# Tracing antibody swaps against an Imperialibacter protein

The target is the BP74 N-terminal domain-containing protein from Imperialibacter: MSIRHFFILLLSGLALAGCGVTDDDIPKNETTVFFLVTEFGAEKGDSYILPLSSAEDIAKARAIVADRNNEALDRLVVAKVAATDGTETYLNKDLLRNVTWSWKVTEFSGFAGSTIEILDGGPQDVENDMDWWFDNTGQEEGTGNIGFWGYTVQREVSPEEIKK

The starting antibody Fv, with heavy (H:) and light (L:) chains each numbered sequentially, is: VH: EVQLVQSGAEVKKPGASVKVSCKASGYTFTRRSIHWVRQAPGQGLEWIGGIKPYSGYTFYRRKFQGRVTMTADTSTSTVYMELSSLRSEDTAVYYCARTLLYSKDFDYWGQGTLVTVSS VL: DVQVTQSPSSLSASVGDRVTITCRSSESILNIFGKNLLSWYLHKPGKAPQLLIYEASKRLSGVPDRFSGSGSGTDFTLTISSLQPEDFATYYCQQAFSFPLTFGQGTKVEIK

All structures and effects on binding described here are computed predictions, not laboratory measurements.

## 1. H:p.Tyr57Asp and H:p.Phe59Thr

The first mutant replaces two aromatic residues in CDR-H2. H:Tyr57 rests against target Phe40, Trp149 and Gly150, and H:Phe59 against target Thr115.

For this pair, the model expects binding to fall sharply. No reliable binding arrangement emerges. Small polar side chains probably cannot cover the same surface, though neither swap can be blamed individually. The starting design remains the running best.

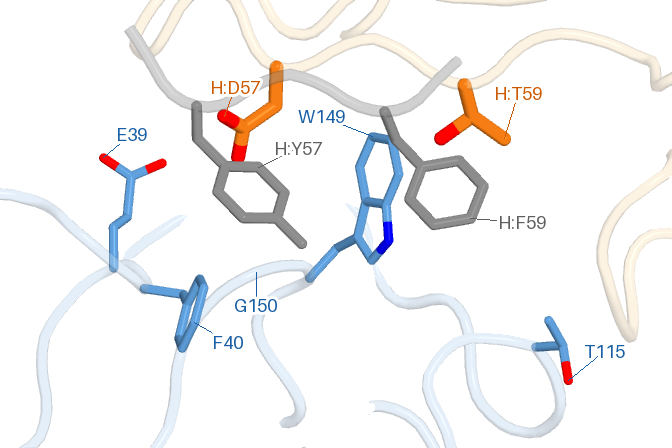
H:p.Tyr57Asp and H:p.Phe59Thr, with old side chains in gray, new ones in orange, and target residues including Phe40, Thr115 and Trp149 in blue. In every panel, a dashed line is a polar contact in that particular model; the text counts only contacts that most of the models share.

## 2. H:p.Lys52Ile and L:p.Ile32Lys

In CDR-H2, H:Lys52 lies against target Glu39 and Trp149, forming a salt bridge with the former and a hydrogen bond to the latter's backbone. L:Ile32, in CDR-L1, only grazes target Val78 and Glu117.

Note: these swaps are expected to weaken the complex greatly. The antibody cannot be placed with confidence. Isoleucine offers neither lysine's charge nor its side-chain hydrogen bonding, a plausible cause, although the light-chain swap may contribute.

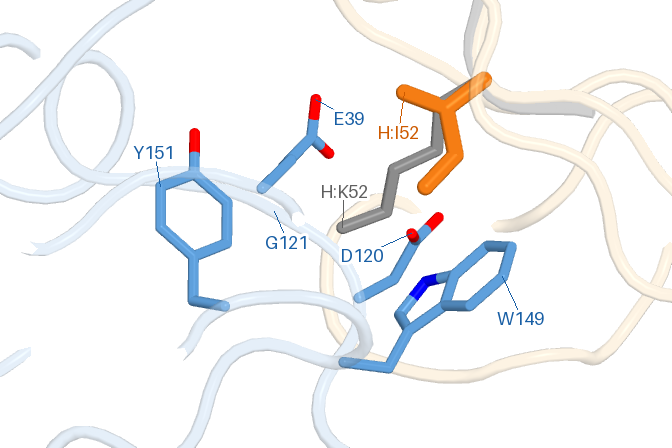
H:p.Lys52Ile laid onto the earlier pose, near target Glu39, Asp120 and Trp149.

## 3. H:p.Tyr57Phe and L:p.Ser98Arg

This mutant removes the hydroxyl from H:Tyr57, beside target Phe40, Trp149 and Gly150. It also enlarges L:Ser98 in CDR-L3, which brushes target Thr115 and Ile116.

For this mutant, the predicted affinity declines. H:Phe57 keeps target Trp149 and Gly150 but trades Phe40 for Glu39, while L:Arg98 leans on target Thr115. The hydroxyl may help seat the ring, or arginine may fit poorly; the two effects cannot be separated.

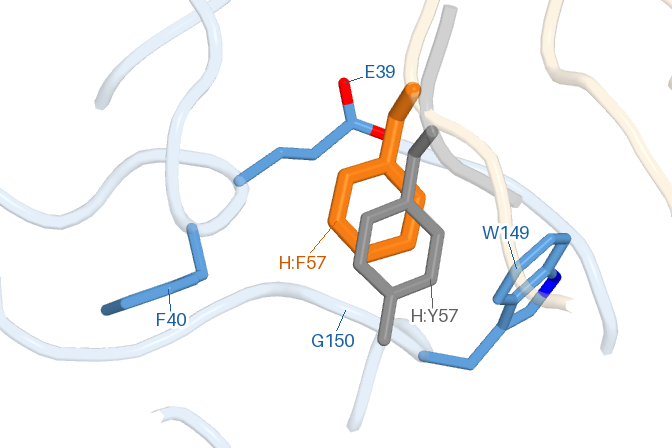
H:p.Tyr57Phe with target Glu39, Phe40, Trp149 and Gly150.

## 4. L:p.Phe99Arg

In CDR-L3, L:Phe99 sits against target Trp149 and shares a backbone hydrogen bond with target Thr115.

For L:p.Phe99Arg, the model expects binding to fall. Arginine retains those contacts, bonds to the backbone of target Ser114 and forms a salt bridge with target Glu117, as H:Lys104 now does too. These gains do not explain the decline. Perhaps stripping water from the charged group costs more than they repay.

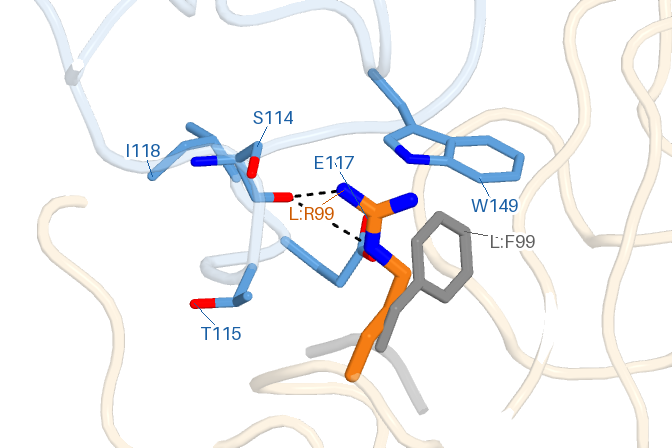
L:p.Phe99Arg with target Ser114, Thr115, Glu117 and Trp149.

## 5. H:p.Lys52His

Here the only change is at H:Lys52, the partner of target Glu39 and the Trp149 backbone.

Note: H:p.Lys52His is expected to weaken the complex severely. The model finds no dependable pose. Histidine is shorter and mostly uncharged at neutral pH, so this single swap suggests that lysine's reach, its charge or both matter on this acidic surface.

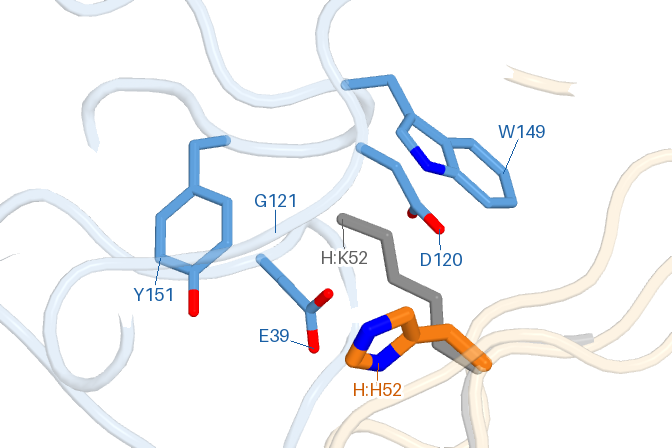
H:p.Lys52His laid onto the earlier pose, near target Glu39, Asp120 and Trp149.

## 6. H:p.Lys52Ile and H:p.Tyr102Glu

Isoleucine replaces H:Lys52 beside target Glu39 and Trp149. Glutamate replaces H:Tyr102 in CDR-H3, whose ring lies against target Asp125, Trp132 and Trp133.

For this mutant, the computed affinity declines steeply, and no trustworthy contacts can be read. A negative charge seems ill suited to a patch of tryptophan and aspartate, but losing H:Lys52 could be enough to explain the result.

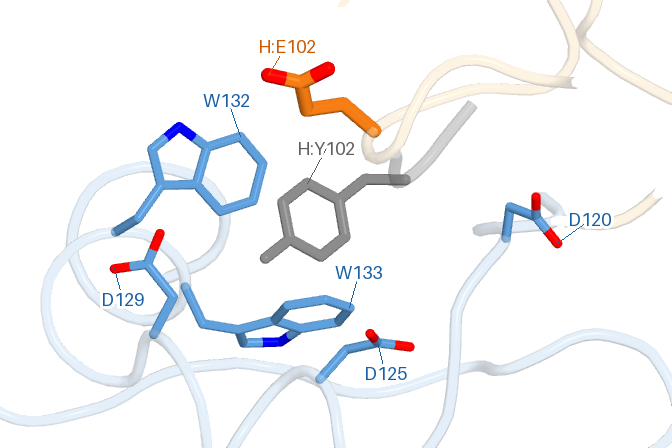
H:p.Tyr102Glu laid onto the earlier pose, near target Asp125, Trp132 and Trp133.

## 7. H:p.Tyr102Met

Still on the starting design, flexible methionine replaces the H:Tyr102 ring next to target Asp125, Trp132 and Trp133.

For H:p.Tyr102Met, the model expects binding to rise, and this mutant becomes the running best. Methionine keeps the tryptophans, leaves target Asp125 and reaches target Leu119 and Thr137. Elsewhere, H:Arg31 meets target Gln124, while H:Ser33 gains a backbone hydrogen bond to target Asp120 and contact with Trp149. A pliable, nonpolar chain probably follows this largely hydrophobic patch better than a rigid ring.

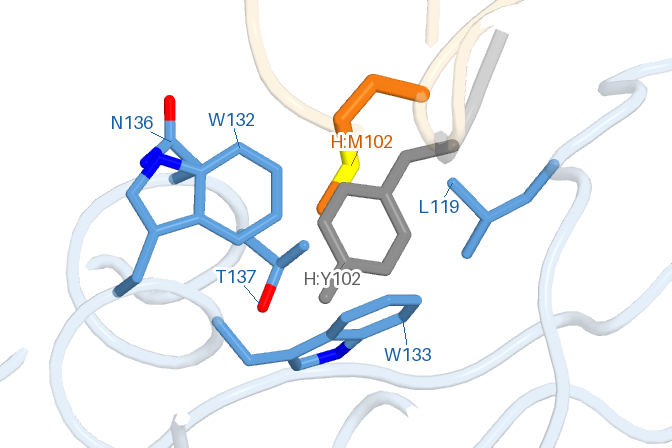
H:p.Tyr102Met, with the old binder laid onto the new pose, near target Leu119, Trp132, Trp133 and Thr137.

## 8. L:p.Phe99Gly

In the new running best, L:Phe99 touches target Ile118 and Trp149 and retains its backbone bond with Thr115. Glycine removes the side chain altogether.

Note: this swap is expected to weaken the complex. L:Gly99 merely skims target Ser114 and Thr115, and the backbone bond disappears. New contacts elsewhere, including H:Phe59 against target Trp149, do not compensate. A side chain here probably both covers the target and steadies the loop.

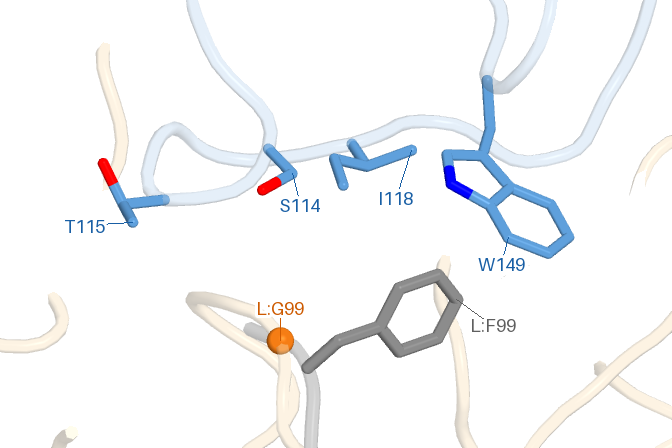
L:p.Phe99Gly with target Ser114, Thr115, Ile118 and Trp149.

## 9. L:p.Phe99Tyr

This swap adds a hydroxyl to L:Phe99, again beside target Thr115, Ile118 and Trp149.

For the L:p.Phe99Tyr mutant, the predicted affinity declines sharply. Without a reliable pose, contacts offer no explanation. One possibility is that the rigid ring holds its hydroxyl where there is neither room nor a bonding partner. Chemical similarity does not guarantee a small effect.

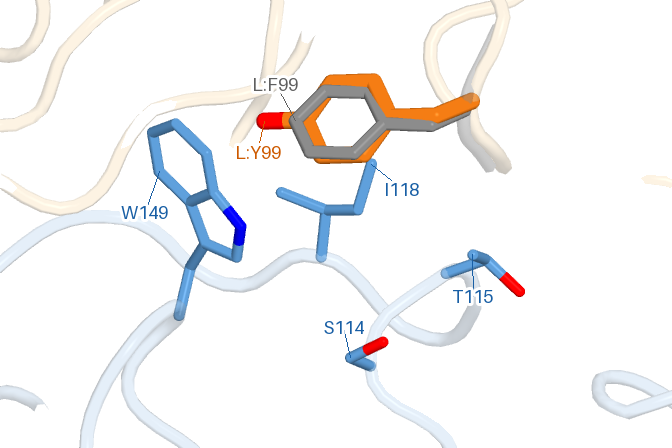
L:p.Phe99Tyr laid onto the earlier pose, near target Thr115, Ile118 and Trp149.

## 10. H:p.Ser33Lys

In CDR-H1, H:Ser33 hydrogen-bonds to target Asp120 and touches target Trp149. Lysine adds length and positive charge.

For H:p.Ser33Lys, the model expects binding to fall. H:Lys33 forms a salt bridge with target Asp120, but H:Lys52 loses its own bridge to that residue. H:Arg31 and H:Tyr54 also lose their packing against target Gln124 and Lys44, respectively. The longer side chain may compete with its neighbour for the same acid.

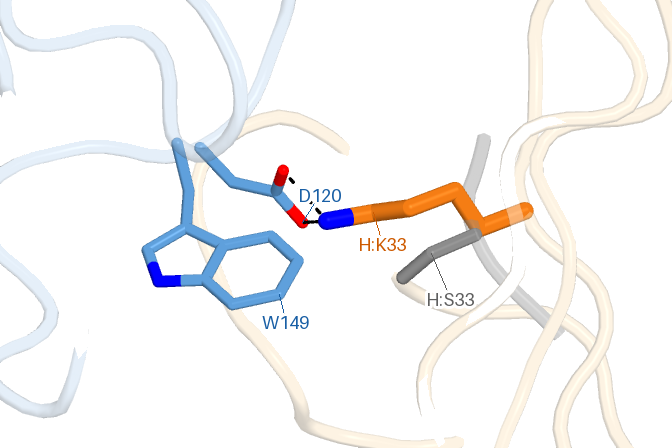
H:p.Ser33Lys with target Asp120 and Trp149.

## 11. H:p.Arg31Ile and L:p.Asn31Ser

H:Arg31, in CDR-H1, rests on target Gln124. L:Asn31, in CDR-L1, makes only glancing contact with target Glu117.

Note: this pair is expected to weaken the complex greatly. Neither new residue holds a steady contact. H:Lys52 loses its bridge to target Asp120, and H:Ser55 its backbone hydrogen bond to target Glu39. The disturbance seems to spread into CDR-H2, though either swap could be its source.

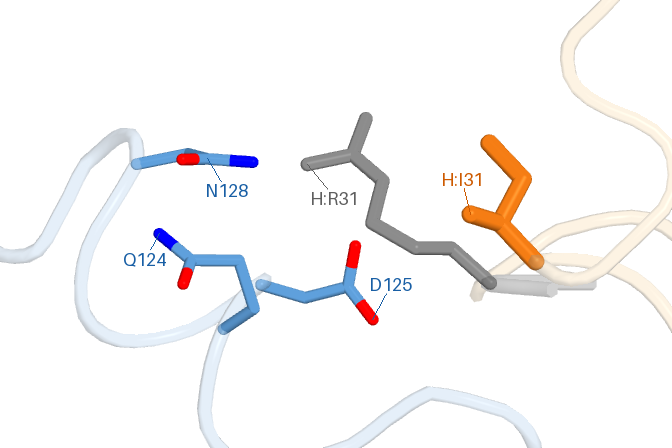
H:p.Arg31Ile with target Gln124, Asp125 and Asn128.

## 12. H:p.Met102Arg

Arginine replaces H:Met102, which nestles among target Leu119, Trp132, Trp133 and Thr137.

For this mutant, the modelled affinity declines. Arginine keeps the tryptophans and bonds to the backbone of target Asp125, but gives up Leu119 and Thr137. Neighbouring H:Leu101 loses its contact with target Trp132 and its backbone bond with Asp120. The patch appears to prefer an uncharged, hydrophobic occupant.

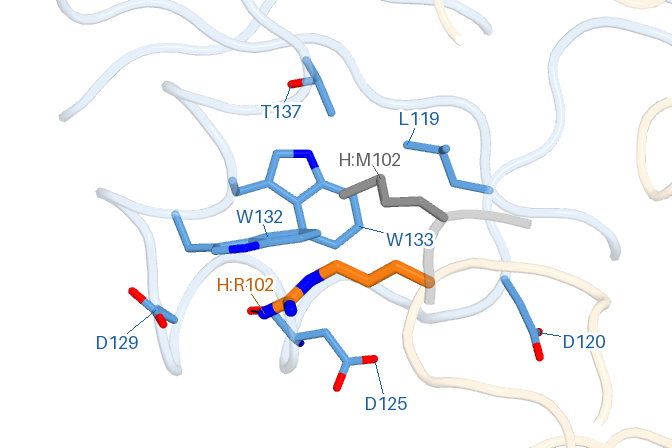
H:p.Met102Arg with target Leu119, Asp125, Trp132, Trp133 and Thr137.

## 13. L:p.Glu27Trp and L:p.Leu30Lys

Both swaps fall in CDR-L1, where neither L:Glu27 nor L:Leu30 touches the target consistently.

For this pair, the model expects binding to hold roughly level, and the running best stays unchanged. L:Trp27 finds no lasting partner and L:Lys30 just brushes target Glu117, so these positions are probably too peripheral to matter much. H:Lys52 loses its salt bridge with target Glu39, suggesting that its value extends beyond that interaction.

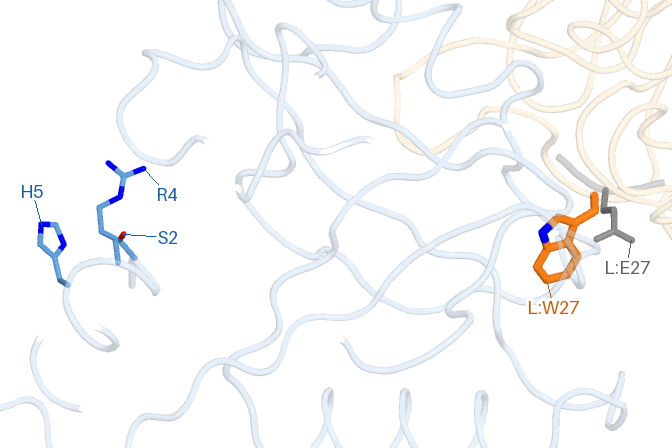
L:p.Glu27Trp with target Ser2, Arg4 and His5.

## 14. L:p.Ile29Val and L:p.Phe99Gln

L:Ile29, in CDR-L1, has no stable target contact. L:Phe99 lies against target Ile118 and Trp149 and bonds to the Thr115 backbone.

Note: these swaps are expected to strengthen the complex, and both join H:p.Tyr102Met in the running best. L:Gln99 preserves the backbone bond and rests on target Thr115 and Trp149, while L:Val29 remains unengaged. H:Lys104 gains a salt bridge with target Glu117, and backbone bonds link H:Leu101 to target Gly121 and L:Phe97 to target Glu117. Neutral, flexible glutamine may let the loops settle, but a contribution from valine cannot be excluded.

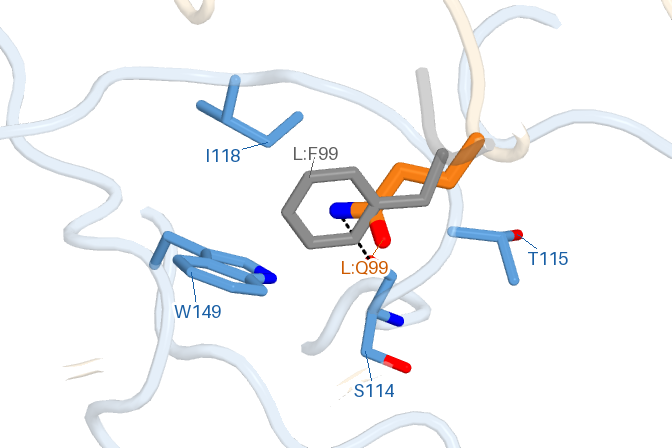
L:p.Phe99Gln with target Ser114, Thr115, Ile118 and Trp149.

## 15. H:p.Tyr54Asn and L:p.Ser28Thr

In CDR-H2, H:Tyr54 covers target Lys44 and Gly45 and hydrogen-bonds to the latter's backbone. L:Ser28, in CDR-L1, scarcely reaches target Arg4.

For this mutant, the predicted affinity improves, and both swaps enter the running best. H:Asn54 touches target Glu39 and bonds to the Lys44 backbone; L:Thr28 has no steady partner. H:Lys52, L:Ile32 and L:Phe97 gain contact with target Gly150, Ile118 and Ile116, respectively, although H:Thr99 loses its hydrogen bond to target Asp120. The smaller asparagine may allow a closer fit, but its effect is not isolated.

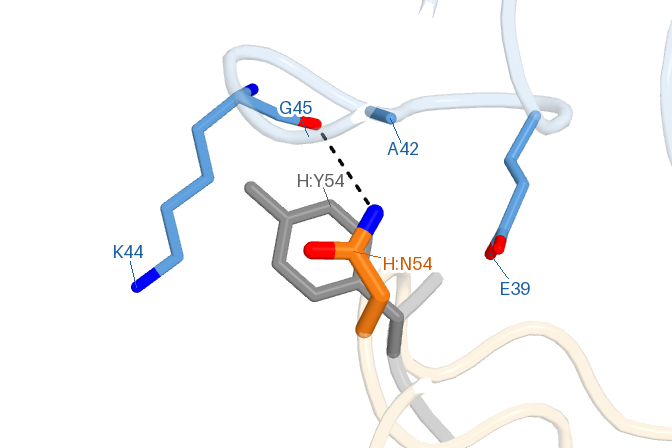
H:p.Tyr54Asn with target Glu39, Ala42, Lys44 and Gly45.

## 16. H:p.Ser55Asn

H:Ser55, in CDR-H2, tucks against target Glu39 and Ala42, with both backbone and side-chain hydrogen bonding to that glutamate.

For H:p.Ser55Asn, the model expects binding to fall steeply. The antibody shifts, H:Asn55 hardly meets target Glu39, and H:Lys52 no longer rests against target Glu39 or Gly150. Asparagine is also polar, so the likely problem is its size or bonding geometry.

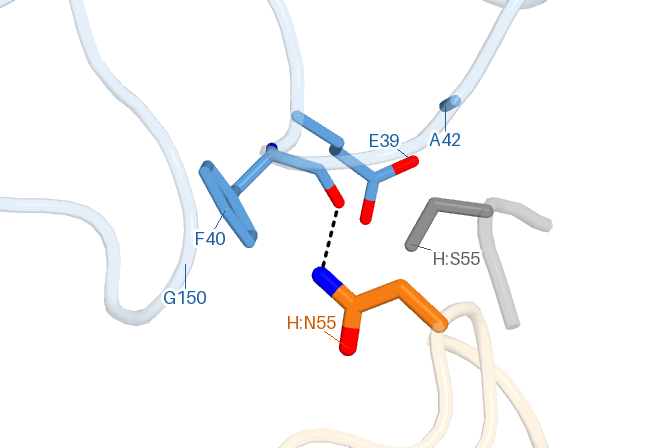
H:p.Ser55Asn with target Glu39, Phe40, Ala42 and Gly150.

## 17. H:p.Arg31Thr and H:p.Asn54Asp

H:Arg31 leans on target Gln124, while H:Asn54 contacts target Glu39 and the Lys44 backbone. One swap removes a positive charge and the other adds a negative one.

Note: together they are expected to weaken the complex severely. No convincing pose is found. Both changes could make the antibody less attractive to this acidic surface, and H:Asp54 might repel target Glu39 directly, but their shares are unknown.

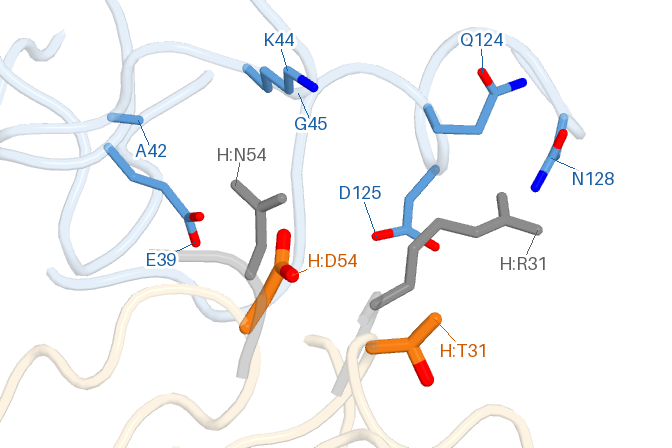
H:p.Arg31Thr and H:p.Asn54Asp with target Glu39, Lys44, Gln124 and Asp125.

## What the target wants from a binder

The overall best is mutant 15, carrying H:p.Tyr54Asn, H:p.Tyr102Met, L:p.Ser28Thr, L:p.Ile29Val and L:p.Phe99Gln. It is predicted to bind far better than the start, with a confidently modelled interface.

Its sequence is: VH: EVQLVQSGAEVKKPGASVKVSCKASGYTFTRRSIHWVRQAPGQGLEWIGGIKPNSGYTFYRRKFQGRVTMTADTSTSTVYMELSSLRSEDTAVYYCARTLLMSKDFDYWGQGTLVTVSS VL: DVQVTQSPSSLSASVGDRVTITCRSSETVLNIFGKNLLSWYLHKPGKAPQLLIYEASKRLSGVPDRFSGSGSGTDFTLTISSLQPEDFATYYCQQAFSQPLTFGQGTKVEIK

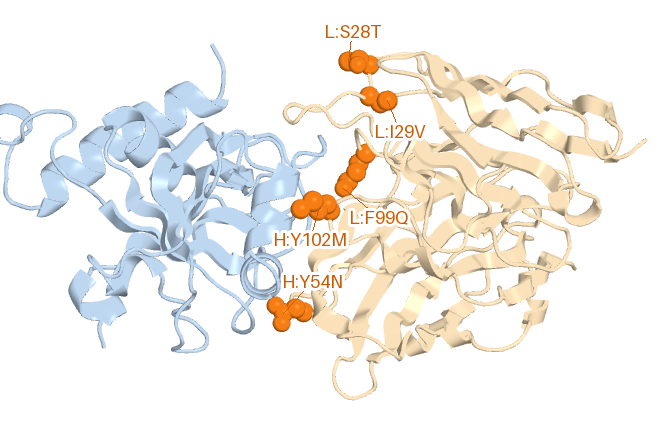
The whole final complex, with the target in pale blue, the binder in pale orange and side chains that differ from the start as orange spheres.

Around target Glu39 and Trp149, the predictions favor long, positive H:Lys52 and small, hydrogen-bonding H:Ser55. Paired swaps give less direct support to neutral H:Asn54, aromatic H:Tyr57 and H:Phe59, and H:Arg31 beside target Gln124. Near target Asp120, compact H:Ser33 is preferred to lysine.

At target Trp132, Trp133 and Thr137, they favor flexible, hydrophobic H:Met102, with H:Leu101 alongside. Along target Thr115 to Gly121, the best design makes backbone hydrogen bonds through CDR-L3 and CDR-H3 and salt bridges through H:Lys104, a position never varied. At L:99 it carries neutral glutamine, which keeps contact with target Thr115 and Trp149; glycine, arginine and especially tyrosine are predicted to do worse than the original phenylalanine.

The predictions argue against replacing H:Lys52, enlarging H:Ser55, putting charge on the tryptophan patch, or adding a positive residue merely because an acid is nearby. They favor side chains that fit their own site while leaving the main neighbouring contacts in place.